Q: Which surface of the target does this binder cover? The target is the transcriptional repressor NrdR from Coxiella burnetii, and the binder is a 64-residue minibinder.

Target sequence: MYCPFCNAEDTKVIDSRLVEEGTQVRRRRECLKCQERFTTFETAELNLPRIIKRDGRRSAFDEEKLRAGLLKALEKRPISTEQIETAVQRIIHKLRARGECEVSSQWLGELVMDELRALDEVAYVRFASVYRSFQDINAFRDEIRRLQKQQKKSHDK

Starting binder: SFEARARRLIVMYLQMVEEEAARRRRELGGEDAEEEEREIQRQLDLARFLVEGFDGAVYLYRNL

Structure prediction before any mutation:
């Protein structure tokens, strides 16, 4: 790291501590050339990827649009605002952890379907009917039957 | 559009469930009639909820 006083390229760390409830590392540094001391802070940099839309356009990820969409899709369902917020944060966590600068809207849609499935089966099936772009009634019926079998199996266990 | 197709399919699904319910109700009898009626109603309720909530699902889709 460059010295802020003389622009020498190398400084040494003489002390390190966790601060801000463990979210930052505070370091004392000393320049090897001018011997001046200074403090630096290190924190994680977490960038959200851009979303590649179905038509190929790139768009910034919009957390508020995702939250509003989930609220609307779960309207009149017995799901609390806290449960929805937890699902939003899990989606954001997976977006950050993937480490890509861009992700497809299809991939994001799969995350949304996973969260909806965990929250409410009716909302999941509603969204799947739009998201999967079913071509005919038989494909749609087969998907509903598959979901009903999975839920019945879970209940029996 | 995908949305128009999806709406058409979910409405068709509701119609199928309603027709099957009517058929099963005409055949009700014997020792399991009460449980069969509850299952018919459960399937009708699900199909109606799918249609009722369709606009919310479209909203979510559009905001991805």
């Amino acid at each position: 790291m460059y010295c802020p006083f003389c622009n020498a390229e190398d400084t040494k760390v003489i002390d390190s501590r966790l601060v801000e409830e463990g979210t930052q590392v505070r370091r004392r540094r000393e320049c090897l050339k001018c011997q001046e001391r200074f403090t630096t802070f290190e924190t994680a940099e977490l960038n959200l990827p851009r979303i590649i839309k179905r038509d190929g356009r790139r768009s910034a990820f919009d957390e508020e649009k995702l939250r509003a969409g989930l609220l609307k899709a779960l309207e009149k369902r017995p799901i609390s605002t806290e449960q929805i917020e937890t699902a939003v944060q899990r989606i954001i966590h997976k977006l950050r952890a993937r480490g890509e600068c861009e992700v497809s809207s299809q991939w994001l849609g799969e995350l949304v379907m996973d969260e909806l499935r965990a929250l409410d089966e009716v909302a999941y099936v509603r969204f799947a009917s739009v998201y999967r772009s079913f071509q005919d009634i038989n494909a749609f019926r087969d998907e509903i039957r598959r979901l009903q079998k999975q839920q019945k199996k879970s209940h029996d266990k | 559009s995908f949305e128009a197709r999806a709406r058409r399919l979910i409405v068709m699904y509701l119609q199928m469930v309603e027709e099957e319910a009517a058929r099963r109700r005409r055949e009700l009898g014997g020792e399991d009639a009460e449980e069969e009626e509850r299952e018919i109603q459960r399937q009708l309720d699900l199909a109606r909820f799918l249609v009722e909530g369709f606009d919310g699902a479209v909203y979510l889709y559009r905001n991805l």

A: Its two helices cover a mostly helical surface, where hydrophobic patches lie among lysines and arginines. All structures and binding outcomes here are computed rather than measured. Each candidate is compared with the parent sequence, meaning the best design so far.

Q: What happens to binding when the binder carries R5S, A57M and Y59D?

A: It is predicted to deteriorate sharply. In the parent sequence, R5 grazes the target's 133–135 loop, A57 rests on target R126, and Y59 covers target A68, G69 and K72. The candidate has no reliable modelled placement, so contacts cannot identify the cause.

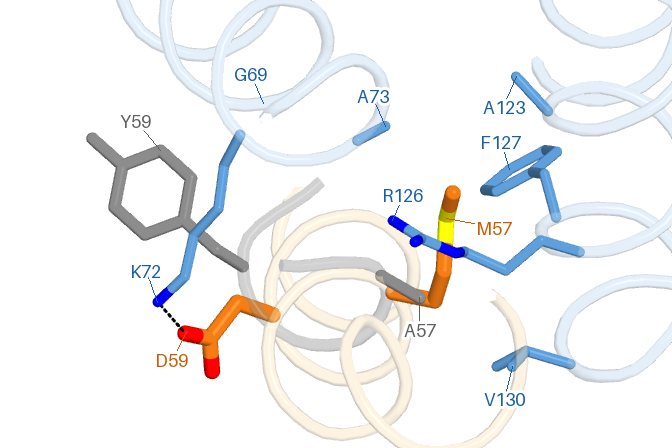
Binder substitutions A57M and Y59D near target K72, R126 and F127, with old side chains gray, new ones orange and target residues blue. In every panel, a dashed line is a polar contact in that particular model; some don't hold up in repeat predictions, and the text doesn't count them.

Q: Do F2Y, Y13L and L60Y impair binding?

A: Yes, predicted binding is severely impaired. Beforehand, F2 touches target S133, Y13 meets target F140 and I144, and L60 sits among target G69, A73, V112 and F127. No convincing complex emerges afterward. Tyrosine may crowd the leucine's pocket, but that effect is not isolated.

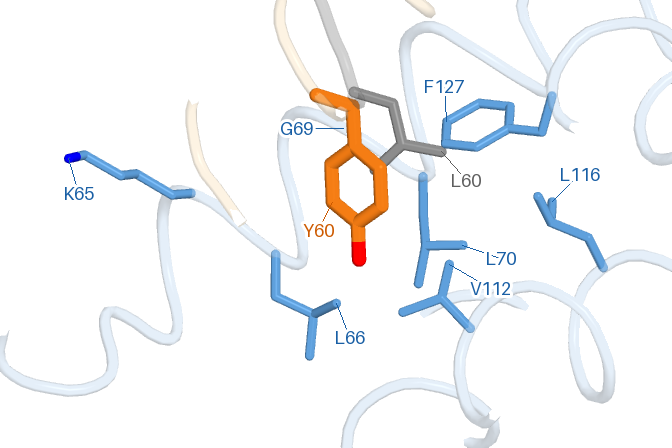
Binder L60Y with target G69, V112 and F127.

Q: Should Y59D alone be considered a downgrade?

A: No, it is predicted to be a lateral move. This second-helix position gives up packing on target A68 and G69 but forms a salt bridge with target K72, which may compensate. That points toward R5S or A57M in the first candidate's loss. The parent sequence stays.

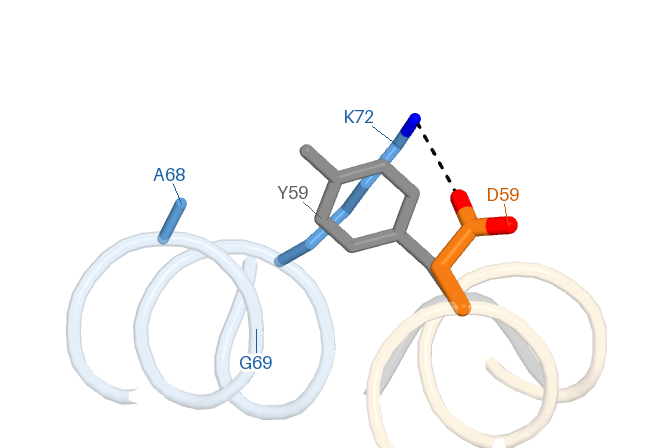
Binder Y59D beside target A68, G69 and K72.

Q: Would a candidate with R5H, G53D and L60V bind better or worse?

A: Far worse, by prediction, with no dependable pose. Originally R5 only skims the target loop and G53 brushes target R126, whereas L60 is well enclosed. Valine may underfill that pocket, though the other substitutions could contribute.

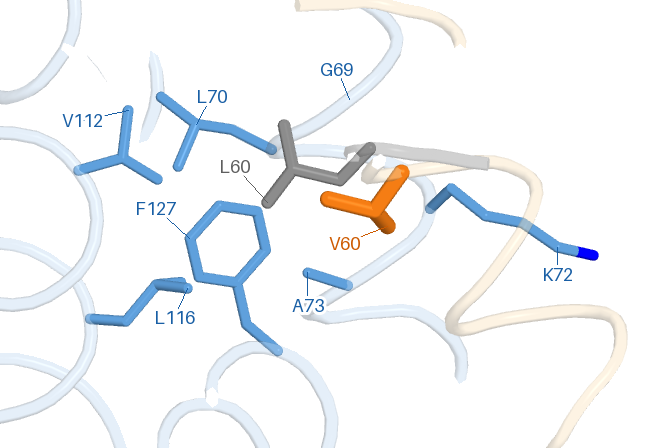
Binder L60V with target A73, V112 and F127.

Q: What happens with F2L, N63W and L64W?

A: Predicted binding falls steeply. In the parent sequence, F2 meets target S133, N63 meets target K65, and the terminal L64 nestles against target L108, V112 and F127 while its backbone hydrogen-bonds to target K53. Adjacent tryptophans may be too bulky, but their placement is unresolved.

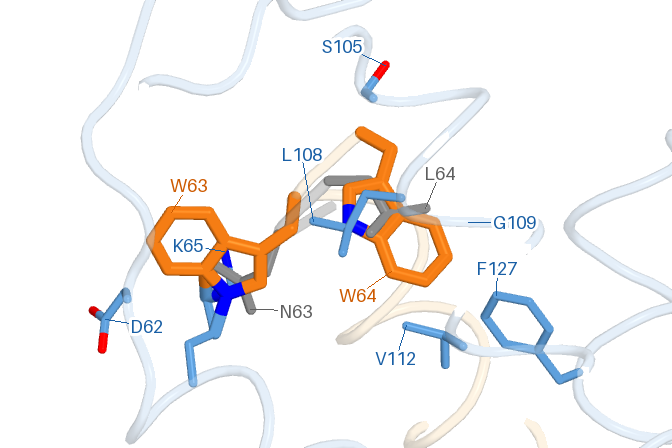
Binder N63W and L64W near target K65, L108 and V112, with the old binder laid onto the new pose.

Q: Does Y61M impair binding?

A: Yes, modelled binding is impaired. Y61, late in the second helix, hydrogen-bonds to target R54 and lies against target R54, V130 and Y131. Methionine keeps target V130 and reaches target F127 but loses the rest, suggesting that the ring or its hydroxyl is useful here.

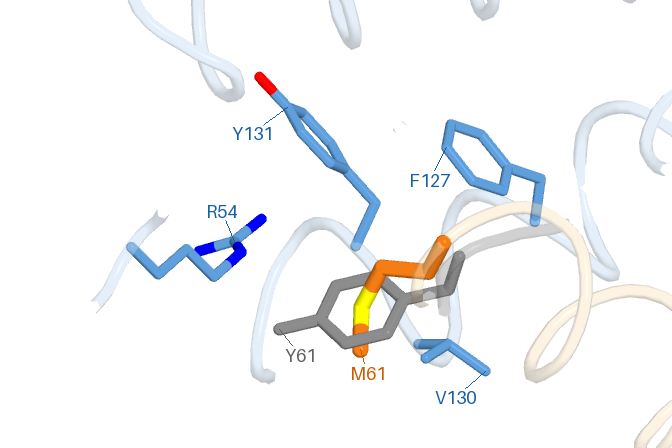
Binder Y61M among target R54, F127, V130 and Y131.

Q: Is F2R a downgrade from the parent sequence?

A: No, it is a large predicted upgrade and is carried forward. At the start of the first helix, phenylalanine simply leans on target S133. Arginine packs against target V130 and hydrogen-bonds to the backbone of target V130 and Y131. Those bonds plausibly outweigh repulsion from nearby target R54. Binder R5 also gains a bond to the backbone of target Q135.

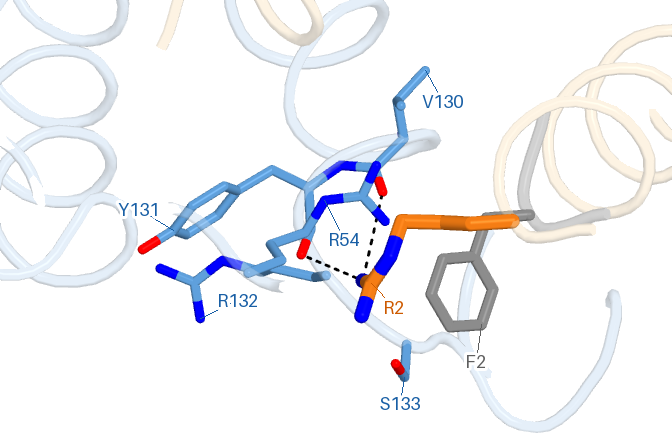
Binder F2R with target R54, V130, Y131 and S133.

Q: Would a candidate with M12V, F54L and L60V bind the target better or worse than the new parent sequence?

A: Much worse, the prediction says. M12 normally touches target I137, F54 covers target V130, and L60 fills its pocket. All three side chains shrink, so lost hydrophobic packing is a reasonable guess, although there is no trustworthy pose to check.

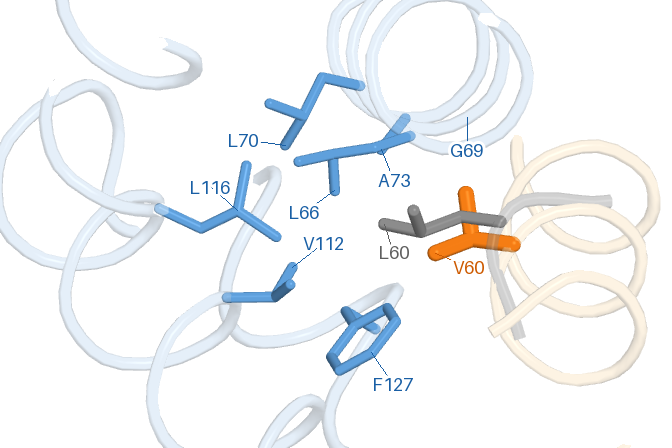
Binder L60V near target L70, V112 and F127.

Q: How does binding respond to G56Q, L60H and Y61D?

A: It is expected to deteriorate greatly, and the new contacts are uncertain. G56 lightly touches the target helix bearing K72, while L60 and Y61 both engage target F127. Histidine and aspartate probably suit these largely nonpolar surroundings poorly.

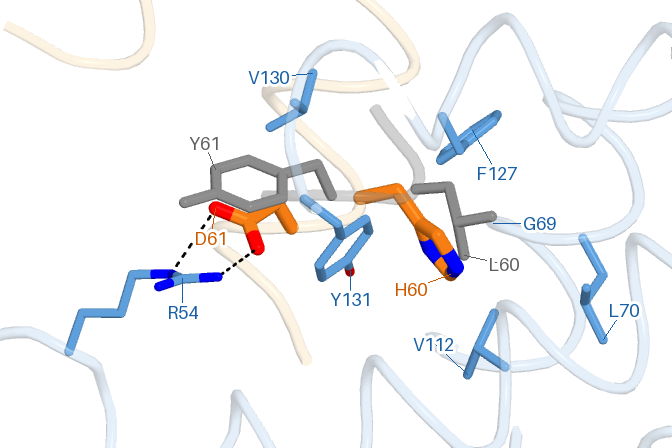
Binder L60H and Y61D with target R54, V112, F127 and Y131.

Q: Do L9Y, G53W and L60W hurt binding?

A: Yes, heavily, in the prediction. L9 ordinarily lies against target F134, D136 and I137, G53 beside target R126, and L60 in its pocket. Enlarging all three may keep the helices from seating; the candidate finds no clear binding arrangement.

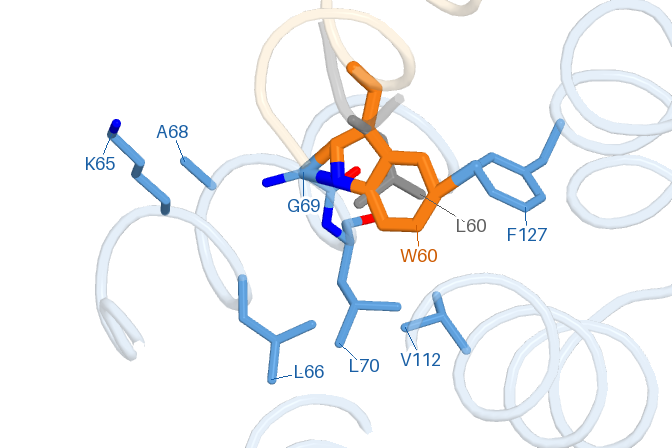
Binder L60W near target L66, G69, V112 and F127.

Q: Should I10N, G56Y and A57M count as a downgrade?

A: Yes, a large predicted one. N10 hydrogen-bonds to target S129 where isoleucine packed, and retains target F140. Y56 reaches target K72 and E75, bonding to the latter, and M57 adds target A73 to alanine's contacts. These gains do not explain the drop. Binder R2, R5 and A6 lose contacts, so the added bulk may shift the first helix.

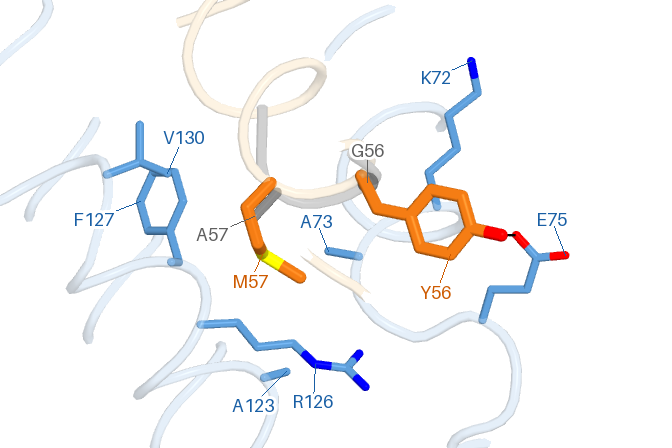
Binder G56Y and A57M with target K72, E75, R126 and F127.

Q: Would a candidate carrying M16Q, F49A and Y59E bind better or worse?

A: Better, as modelled, and this candidate becomes the parent sequence. Q16 turns methionine's packing on target R141 into a hydrogen bond. A49 keeps the backbone bond to target R126. E59 leaves target A68 and G69 but stays against target K72. Polar partners may suit these basic residues, though no substitution earns individual credit.

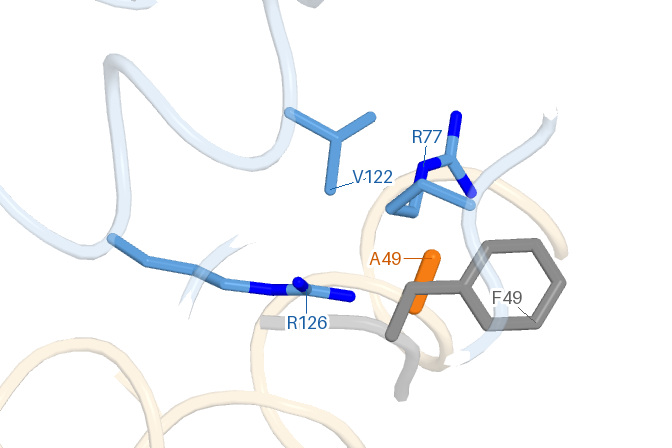
Binder F49A beside target R77, V122 and R126.

Q: What happens when the binder carries G56D?

A: Predicted binding stays level, so it is not kept. Aspartate rests on target K72, which glycine hardly reaches. Elsewhere, binder E20 gains a salt bridge to target R141 while binder E52 loses one to target K76, perhaps evening things out.

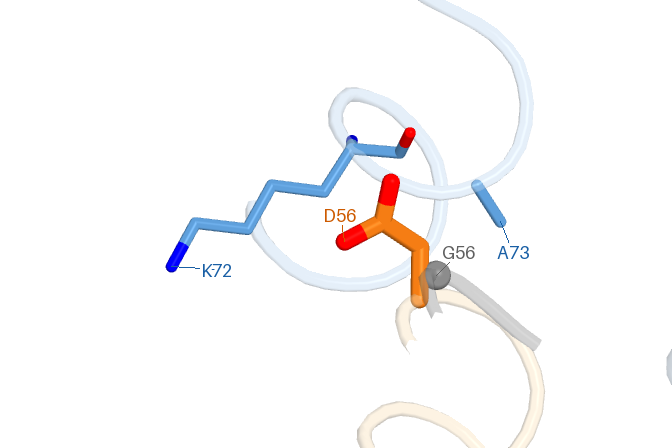
Binder G56D beside target K72 and A73.

Q: Do I10S, L46F and A49F impair binding?

A: No, they improve predicted binding, and all three enter the parent sequence. S10 still touches target F140. Where L46 makes only glancing contact, F46 presses on target E121, V122 and I144, and the restored F49 adds packing on target R77 and V122. The rings plausibly cover this patch more fully, but their effects are not separated from serine's.

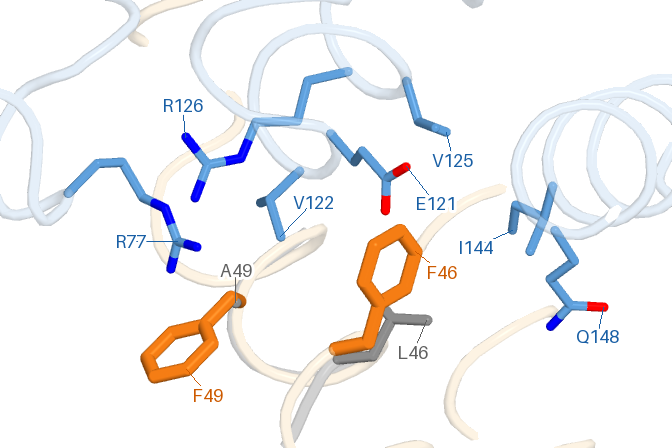
Binder L46F and A49F with target R77, E121, V122 and I144.

Q: Is a candidate with A33D, F49A and E59D a downgrade?

A: No, it is essentially a sideways step in the prediction, and is not adopted. Position 33 has no lasting target contact either way, and D59 meets target K72 as glutamate does. A49 loses target R77 but keeps target V122 and the backbone bond to target R126, suggesting that this ring is dispensable.

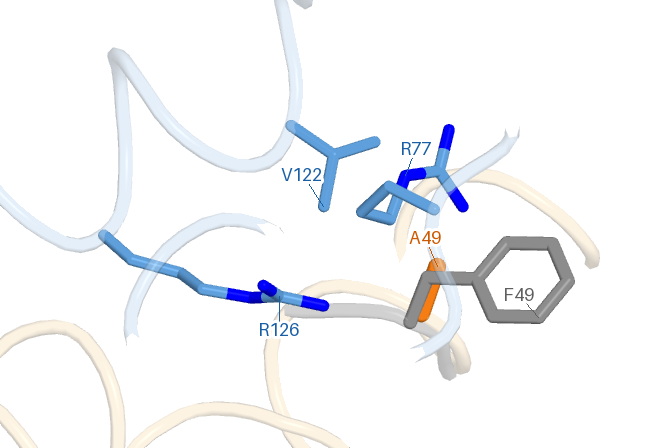
Binder F49A with target R77, V122 and R126.

Q: Would A57D bind better or worse than the parent sequence?

A: Worse, according to the prediction. Alanine tucks against target R126 and F127, whereas aspartate leaves both and merely brushes target K72. Binder R2 also loses its bonds to the target backbone. A charge probably fits this close-packed spot badly and displaces the binder.

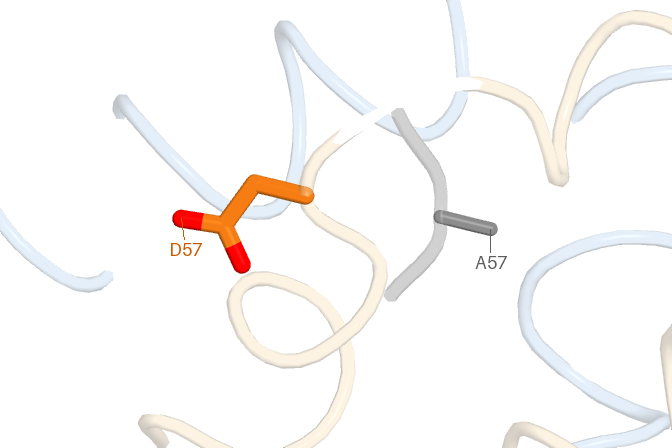
Binder A57D, with the old binder laid onto the new pose and no target residue close enough to draw.

Q: Which design ranks best overall?

A: The one carrying F2R, I10S, M16Q, L46F and Y59E. It is predicted to bind far better than the start, with a confidently modelled interface.

Its sequence: SREARARRLSVMYLQQVEEEAARRRRELGGEDAEEEEREIQRQLDFARFLVEGFDGAVELYRNL

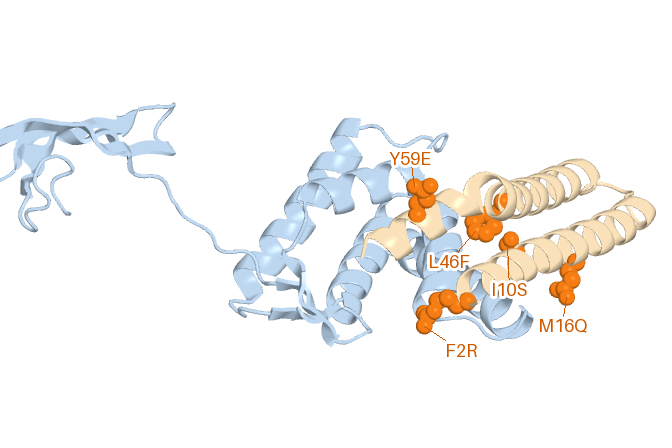
The whole final complex, with the target pale blue, the binder pale orange and side chains that differ from the start as orange spheres.

Q: What does this target want from a binder?

A: The predictions favor leucines at binder positions 60 and 64 against target V112 and F127, tyrosine at 61, and a small nonpolar residue at 57. Binder L9, Y13, F46, L50 and F54 extend the packing across target V122, V130, I137, F140 and I144. Arginine at 2, bonding to the target backbone, gives the clearest single gain. Glutamine at 16 and an acid at 59 are compatible with the basic residues opposite, and 49 accepts alanine or phenylalanine.

The predictions disfavor aspartate at 57 and methionine at 61. Every candidate replacing L60 or carrying A57M also ranks far lower, always alongside other substitutions, so those changes look best avoided even though their individual costs remain uncertain.